# Swapping side chains on a nanobody against an MbcA/ParS/Xre antitoxin

The target is an MbcA/ParS/Xre antitoxin family protein from Oceanospirillales: MTSTNAREVPDEALVLGTAIANLRPLLDLTHAELHKIIGRDRKTIARSGIEPASPSGQLATLLIRVYRSAHVLMGDDNGVIHWLNTRNKAFGRQPKELLFTTQGLVSVVSYLDAHRGKV

The starting binder is a nanobody (VHH): QVQLVESGGGLVQAGGSLRLSCAASGITSNIDSMGWYRQAPGKERELVAGILIVINVEYYADSVKGRFTISRDNAKNTVYLQMNSLKPEDTAVYYCAARNFSSPSGFYWGQGTQVTVSS

The site is mostly helical, built from target residues between D11 and L26 and between T61 and R68. It has a hydrophobic middle (V15, L16, A19, I64), with acidic D11 and E12 on one side and Y67 and basic R68 on the other. The nanobody meets it with all three CDR loops and some framework. Residues are numbered sequentially along each chain, not by an antibody scheme.

Every structure and binding effect here is a computed prediction, not a measurement. Each round alters the current lead, the best design so far, and is compared with it.

## Round 1: V54F

Is V54F predicted to improve binding, or is it a liability?

Result: It improves predicted binding greatly and becomes the current lead. In the binder's CDR2, V54 rests against target Y67 and R68. Phenylalanine keeps both and also reaches A19 and I64, so its broad, nonpolar ring probably fills space between the helices that valine leaves empty.

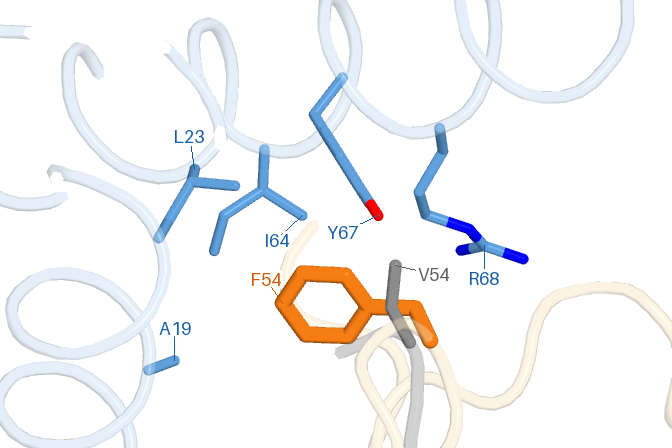
V54F near target A19, I64, Y67 and R68, with the old side chain in gray, the new one in orange and target residues in blue. Each close-up shows one of several predicted models, with close polar atoms joined by dashes; the text goes by what most predictions agree on, which may be fewer bonds.

## Round 2: L52I and R99I

How does the variant with L52I and R99I stack up against the current lead on predicted binding?

Result: Ahead of it, so both swaps carry forward. In CDR2, binder residue 52 keeps target A19 and gives up T18. In CDR3, R99 starts out in a salt bridge with target E12, but in the current lead it only grazes E12 and P52. Isoleucine settles against V15 instead. Elsewhere, binder N30 gains target R68 and F101 gains A19, while framework L47 leaves D11.

Trading an underused charge for hydrophobic contact may help, but neither swap can be credited alone.

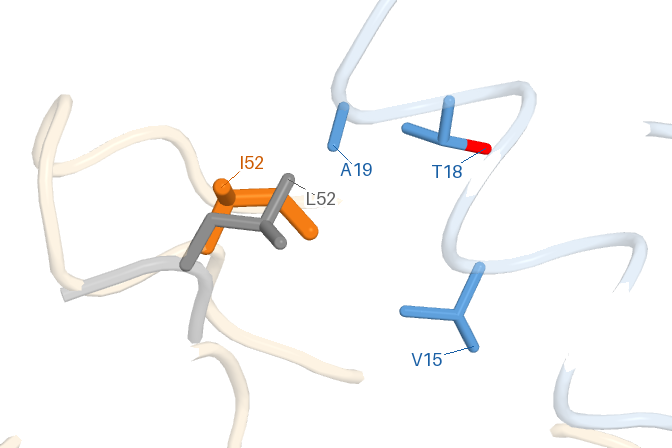
L52I beside target V15, T18 and A19.

## Round 3: I52F and F54V

With I52F and F54V together, does modelled binding drop?

Result: Yes, it drops sharply, and both are discarded. Binder F52 touches target A19, just as isoleucine does. Back at valine, residue 54 keeps R68 but loses A19, I64 and Y67, and binder I55 slips off target N22. Given round 1, removing the ring at 54 is the likely culprit. A ring at 52 does not make up for it, though its own effect is unknown.

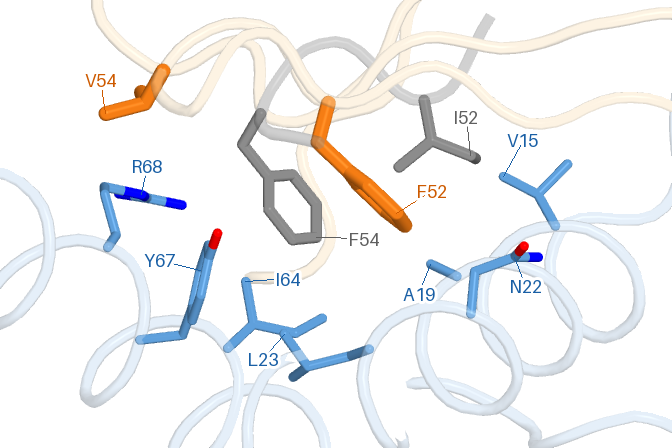
I52F and F54V near target A19, I64, Y67 and R68.

## Round 4: D32Y and F101W

Is predicted binding impaired by D32Y with F101W?

Result: Yes, severely, and the current lead stands. In CDR1, D32 forms a salt bridge with target R68, whereas tyrosine merely brushes L16. In CDR3, F101 lies on target V15, L16, A19 and I64, but the bulkier tryptophan moves over to T61, R65 and R68. A charge pair and central hydrophobic packing vanish together, so either could be responsible.

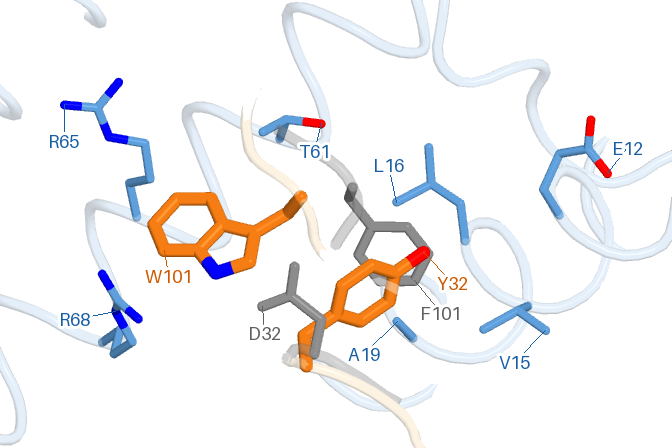
D32Y and F101W among target V15, L16, A19, T61, R65 and R68.

## Round 5: I55F

Does I55F push the computed affinity up or down?

Result: Down, a long way, so isoleucine stays. This CDR2 residue sits against target N22, L26 and Y67. Phenylalanine keeps L26 and Y67 and adds A19 and L23, but loses N22, while neighboring binder F54 loses target I64. A rigid ring here may crowd the one at 54, costing more than its new contacts bring.

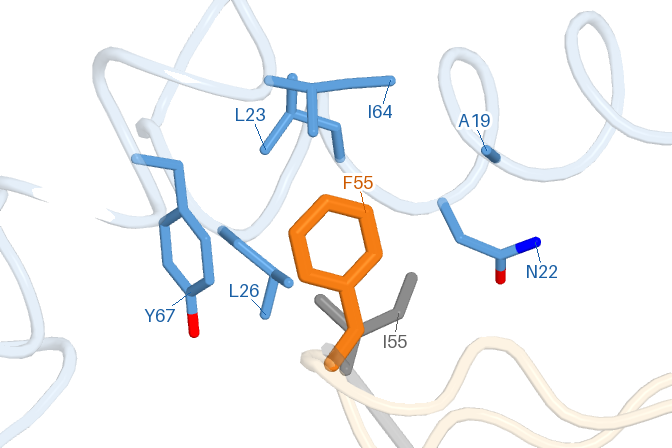
I55F near target A19, N22, L23, L26 and Y67.

## Round 6: D32Y

Does D32Y on its own improve predicted binding?

Result: No, it makes it far worse and is rejected. Binder Y32 finds target I64, but the salt bridge to R68 is gone, and binder F101 loses target A19. A new backbone hydrogen bond from binder S29 to R68 does not compensate, which suggests that R68 needs an acidic partner. This swap is damaging enough to account for round 4, leaving the effect of F101W unresolved.

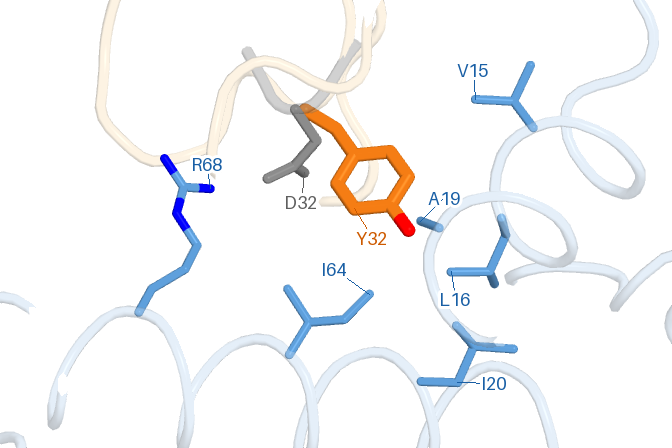
D32Y near target L16, I64 and R68.

## Round 7: P104G

In the model, is P104G an improvement or a liability?

Result: It improves predicted binding, and the variant becomes the current lead. Neither proline nor glycine at this CDR3 position holds a lasting contact with the target, although binder I99 shifts from target V15 to E12. The contacts do not explain the gain. One possibility is that glycine frees a backbone that proline restricts, letting the loop sit more comfortably.

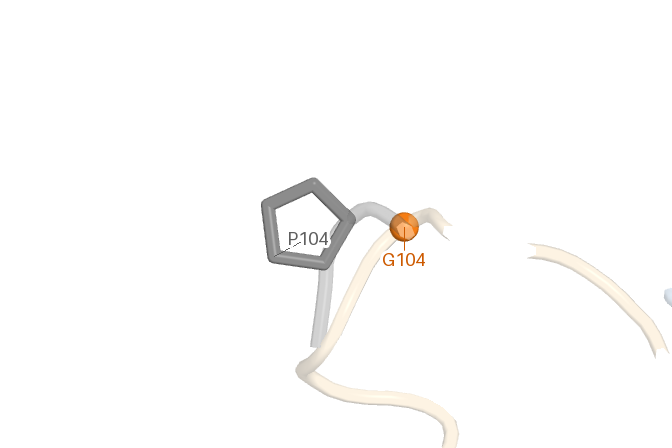
P104G, with no target residue close enough to be drawn.

## Round 8: F54Y

How does the F54Y variant compare with the current lead on computed binding?

Result: It falls behind, so phenylalanine stays. In the current lead, binder F54 lies against target I64, Y67 and R68. Tyrosine holds I64 and R68 but loses Y67. The only chemical difference is a hydroxyl, which may be awkward to fit into this largely nonpolar spot.

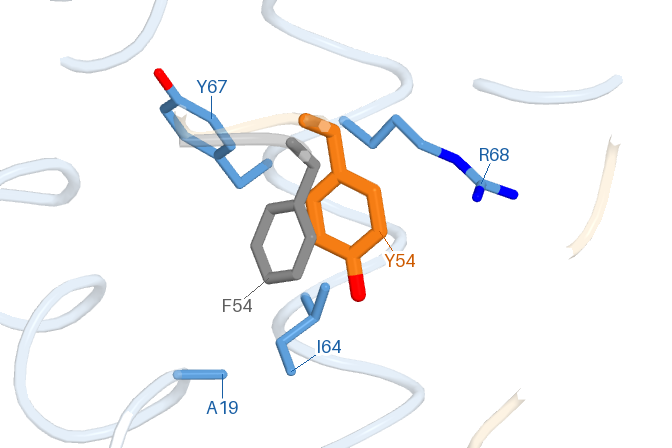
F54Y beside target A19, I64, Y67 and R68.

## Round 9: F101Y

Does predicted binding drop with F101Y?

Result: Yes, steeply, and the swap is set aside. Binder residue 101 keeps target L16 and picks up T61, but leaves V15, A19 and I64. Nearby, binder I99 loses target E12 and F107 loses D11. Burying a hydroxyl without a partner is costly, which could explain why the ring leaves much of the hydrophobic middle.

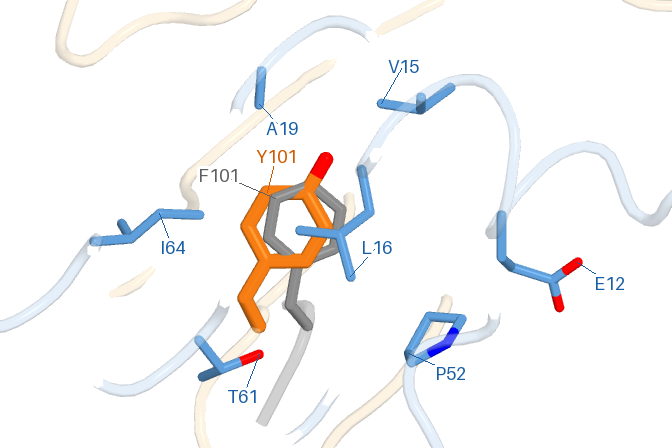
F101Y among target V15, L16, A19, T61 and I64.

## Round 10: S33R

Is modelled binding impaired by S33R?

Result: Yes, heavily, so serine remains. In CDR1, S33 only skims target V15. Arginine presses against V15 and forms a salt bridge with E12, but the whole binder shifts: framework Y37 leaves target D11 and hydrogen bonds to E12, and binder I55 loses target Y67. The long side chain seems to win its charge pair at the expense of the wider fit.

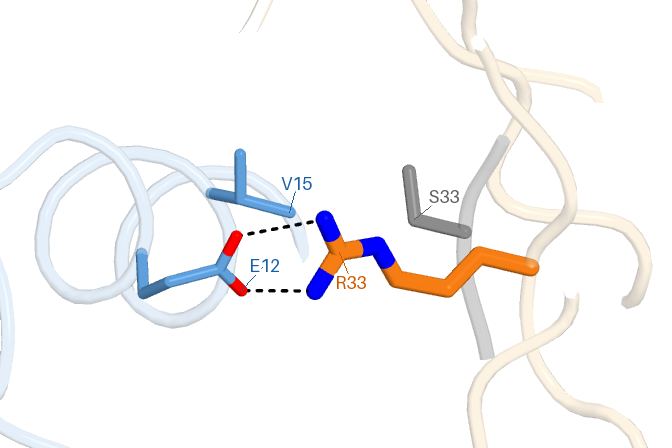
S33R next to target E12 and V15.

## Round 11: I55L

Which way does I55L move the predicted affinity?

Result: Neither direction, it seems, and the current lead keeps isoleucine. Binder L55 retains target N22 and Y67 and exchanges L26 for A19 and L23. Phenylalanine also reaches A19 and L23 in round 5, so those contacts alone settle little. The position appears to accept a medium aliphatic side chain with either branching, but not the bulkier ring.

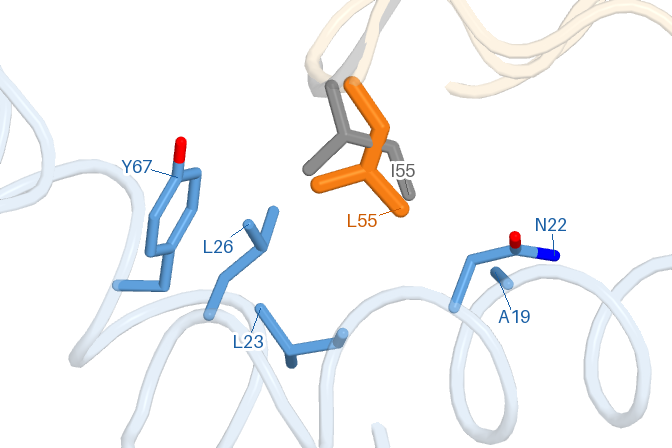
I55L near target A19, N22, L23, L26 and Y67.

## Round 12: G106R

Is G106R expected to improve binding to the target?

Result: No, it is roughly neutral in the prediction and is not kept. Like glycine, arginine at this CDR3 position makes only glancing contact with target E12, and no salt bridge forms. Binder F107 gains a backbone hydrogen bond to E12, while N30 loses target R68. That N30 contact also disappears in many weaker variants, but its loss here suggests it is not decisive.

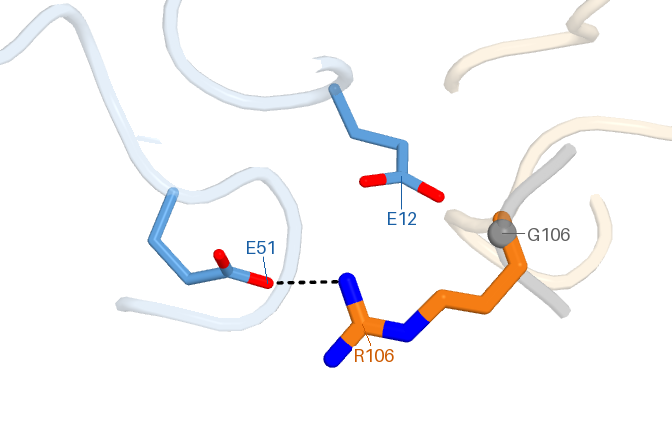
G106R near target E12 and E51.

## Round 13: F101V

Does F101V help predicted binding, or is it a liability?

Result: It is a serious liability in the prediction, so F101 stays. Binder V101 reaches only target L16, giving up V15, A19 and I64, while binder I99 moves from target E12 to V15. Valine is nonpolar but apparently too short to span the patch. Together with round 9, this suggests the position needs both the reach of a ring and a hydrophobic tip.

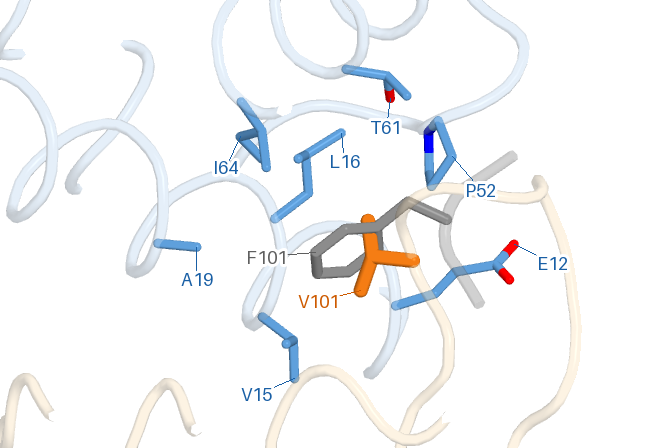
F101V among target V15, L16, A19 and I64.

## Round 14: Y59R

Where does the Y59R variant stand against the current lead on modelled binding?

Result: Behind it, so tyrosine is retained. At the end of CDR2, Y59 rests on target T18. Arginine keeps that contact and adds a salt bridge with D11, which also gains a hydrogen bond from binder Y37. However, binder E44 now lies close to target E8. Repulsion between these acids, or the loss of the flat ring, may outweigh the new polar contacts.

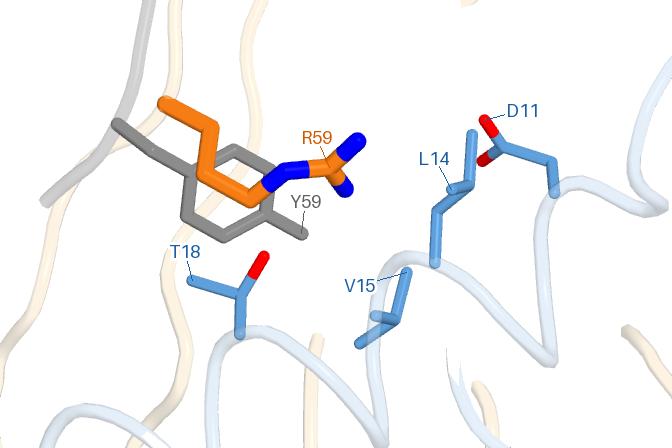
Y59R beside target D11, V15 and T18.

## Round 15: S33T and F107M

Does computed binding drop when S33T and F107M are combined?

Result: Yes, it drops, and neither swap carries forward. Binder T33 makes firmer contact with target V15 than serine does. In CDR3, F107 covers target D11, E12 and V15, whereas methionine keeps the acids and loses V15. A flexible chain may cover this surface less well than a ring, but the two effects cannot be separated.

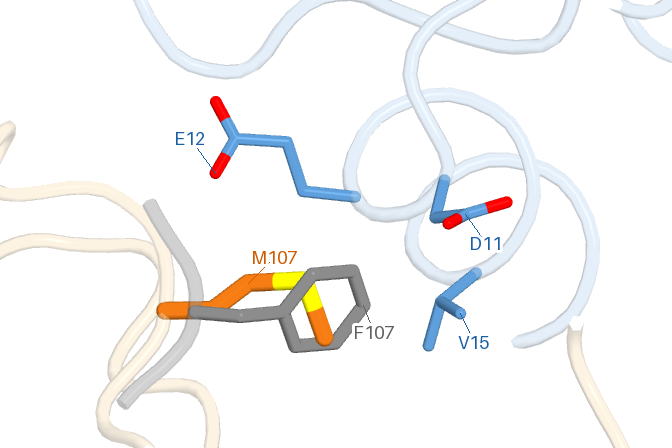
F107M against target D11, E12 and V15.

## Round 16: F54H

Is predicted binding impaired by F54H?

Result: Yes, it is impaired, and the current lead is unchanged. Binder H54 keeps target I64 and R68 but loses Y67, as tyrosine does in round 8. Binder I55 gains target A19, which does not offset the loss. Histidine is smaller and more polar than phenylalanine, so a ring alone seems insufficient here: the nonpolar one fits best.

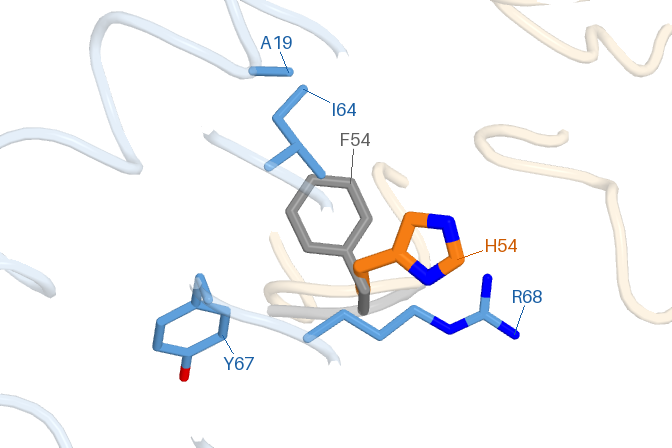
F54H beside target A19, I64, Y67 and R68.

## The overall best design

The best design comes from round 7 and carries L52I, V54F, R99I and P104G. It is predicted to bind far better than the start, and its modelled interface is a confident one.

Its sequence is: QVQLVESGGGLVQAGGSLRLSCAASGITSNIDSMGWYRQAPGKERELVAGIIIFINVEYYADSVKGRFTISRDNAKNTVYLQMNSLKPEDTAVYYCAAINFSSGSGFYWGQGTQVTVSS

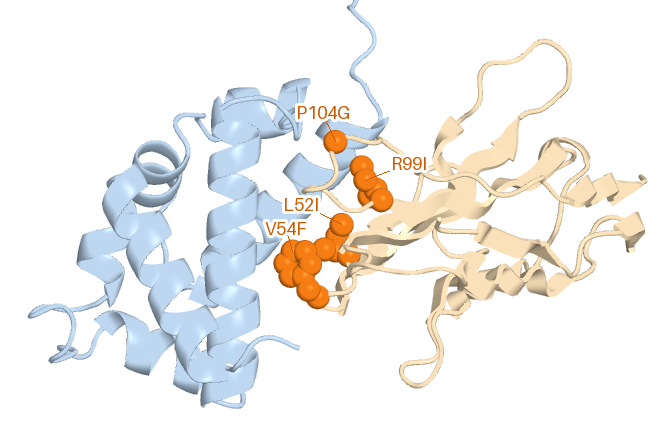
The final complex, with the target in pale blue, the binder in pale orange and side chains that differ from the start as orange spheres.

## What does this target want from a binder?

The predictions favor phenylalanine at binder positions 54 and 101. F54 lies on target I64, Y67 and R68, and F101 covers V15, L16, A19 and I64. Valine or tyrosine does worse at either position, as does histidine at 54. They also favor aspartate at binder position 32, paired with target R68, and isoleucine or leucine at 55, against N22 and Y67.

Around this core, the best design places binder I52 on target A19, I99 on E12, Y59 on T18 and F107 across D11, E12 and V15. The two isoleucines are supported only as a pair. Glycine is favored over proline at binder position 104, apparently through an indirect effect on CDR3.

The predictions argue against a bulky ring at 55, against tyrosine in place of the acid at 32, and against adding arginine simply because the target has acids nearby. Arginine brings no gain at binder position 106, and at 33 and 59 it forms salt bridges yet weakens predicted binding. Above all, they favor well-fitted nonpolar side chains across the middle of the site, with the charge pair to R68 intact at its edge.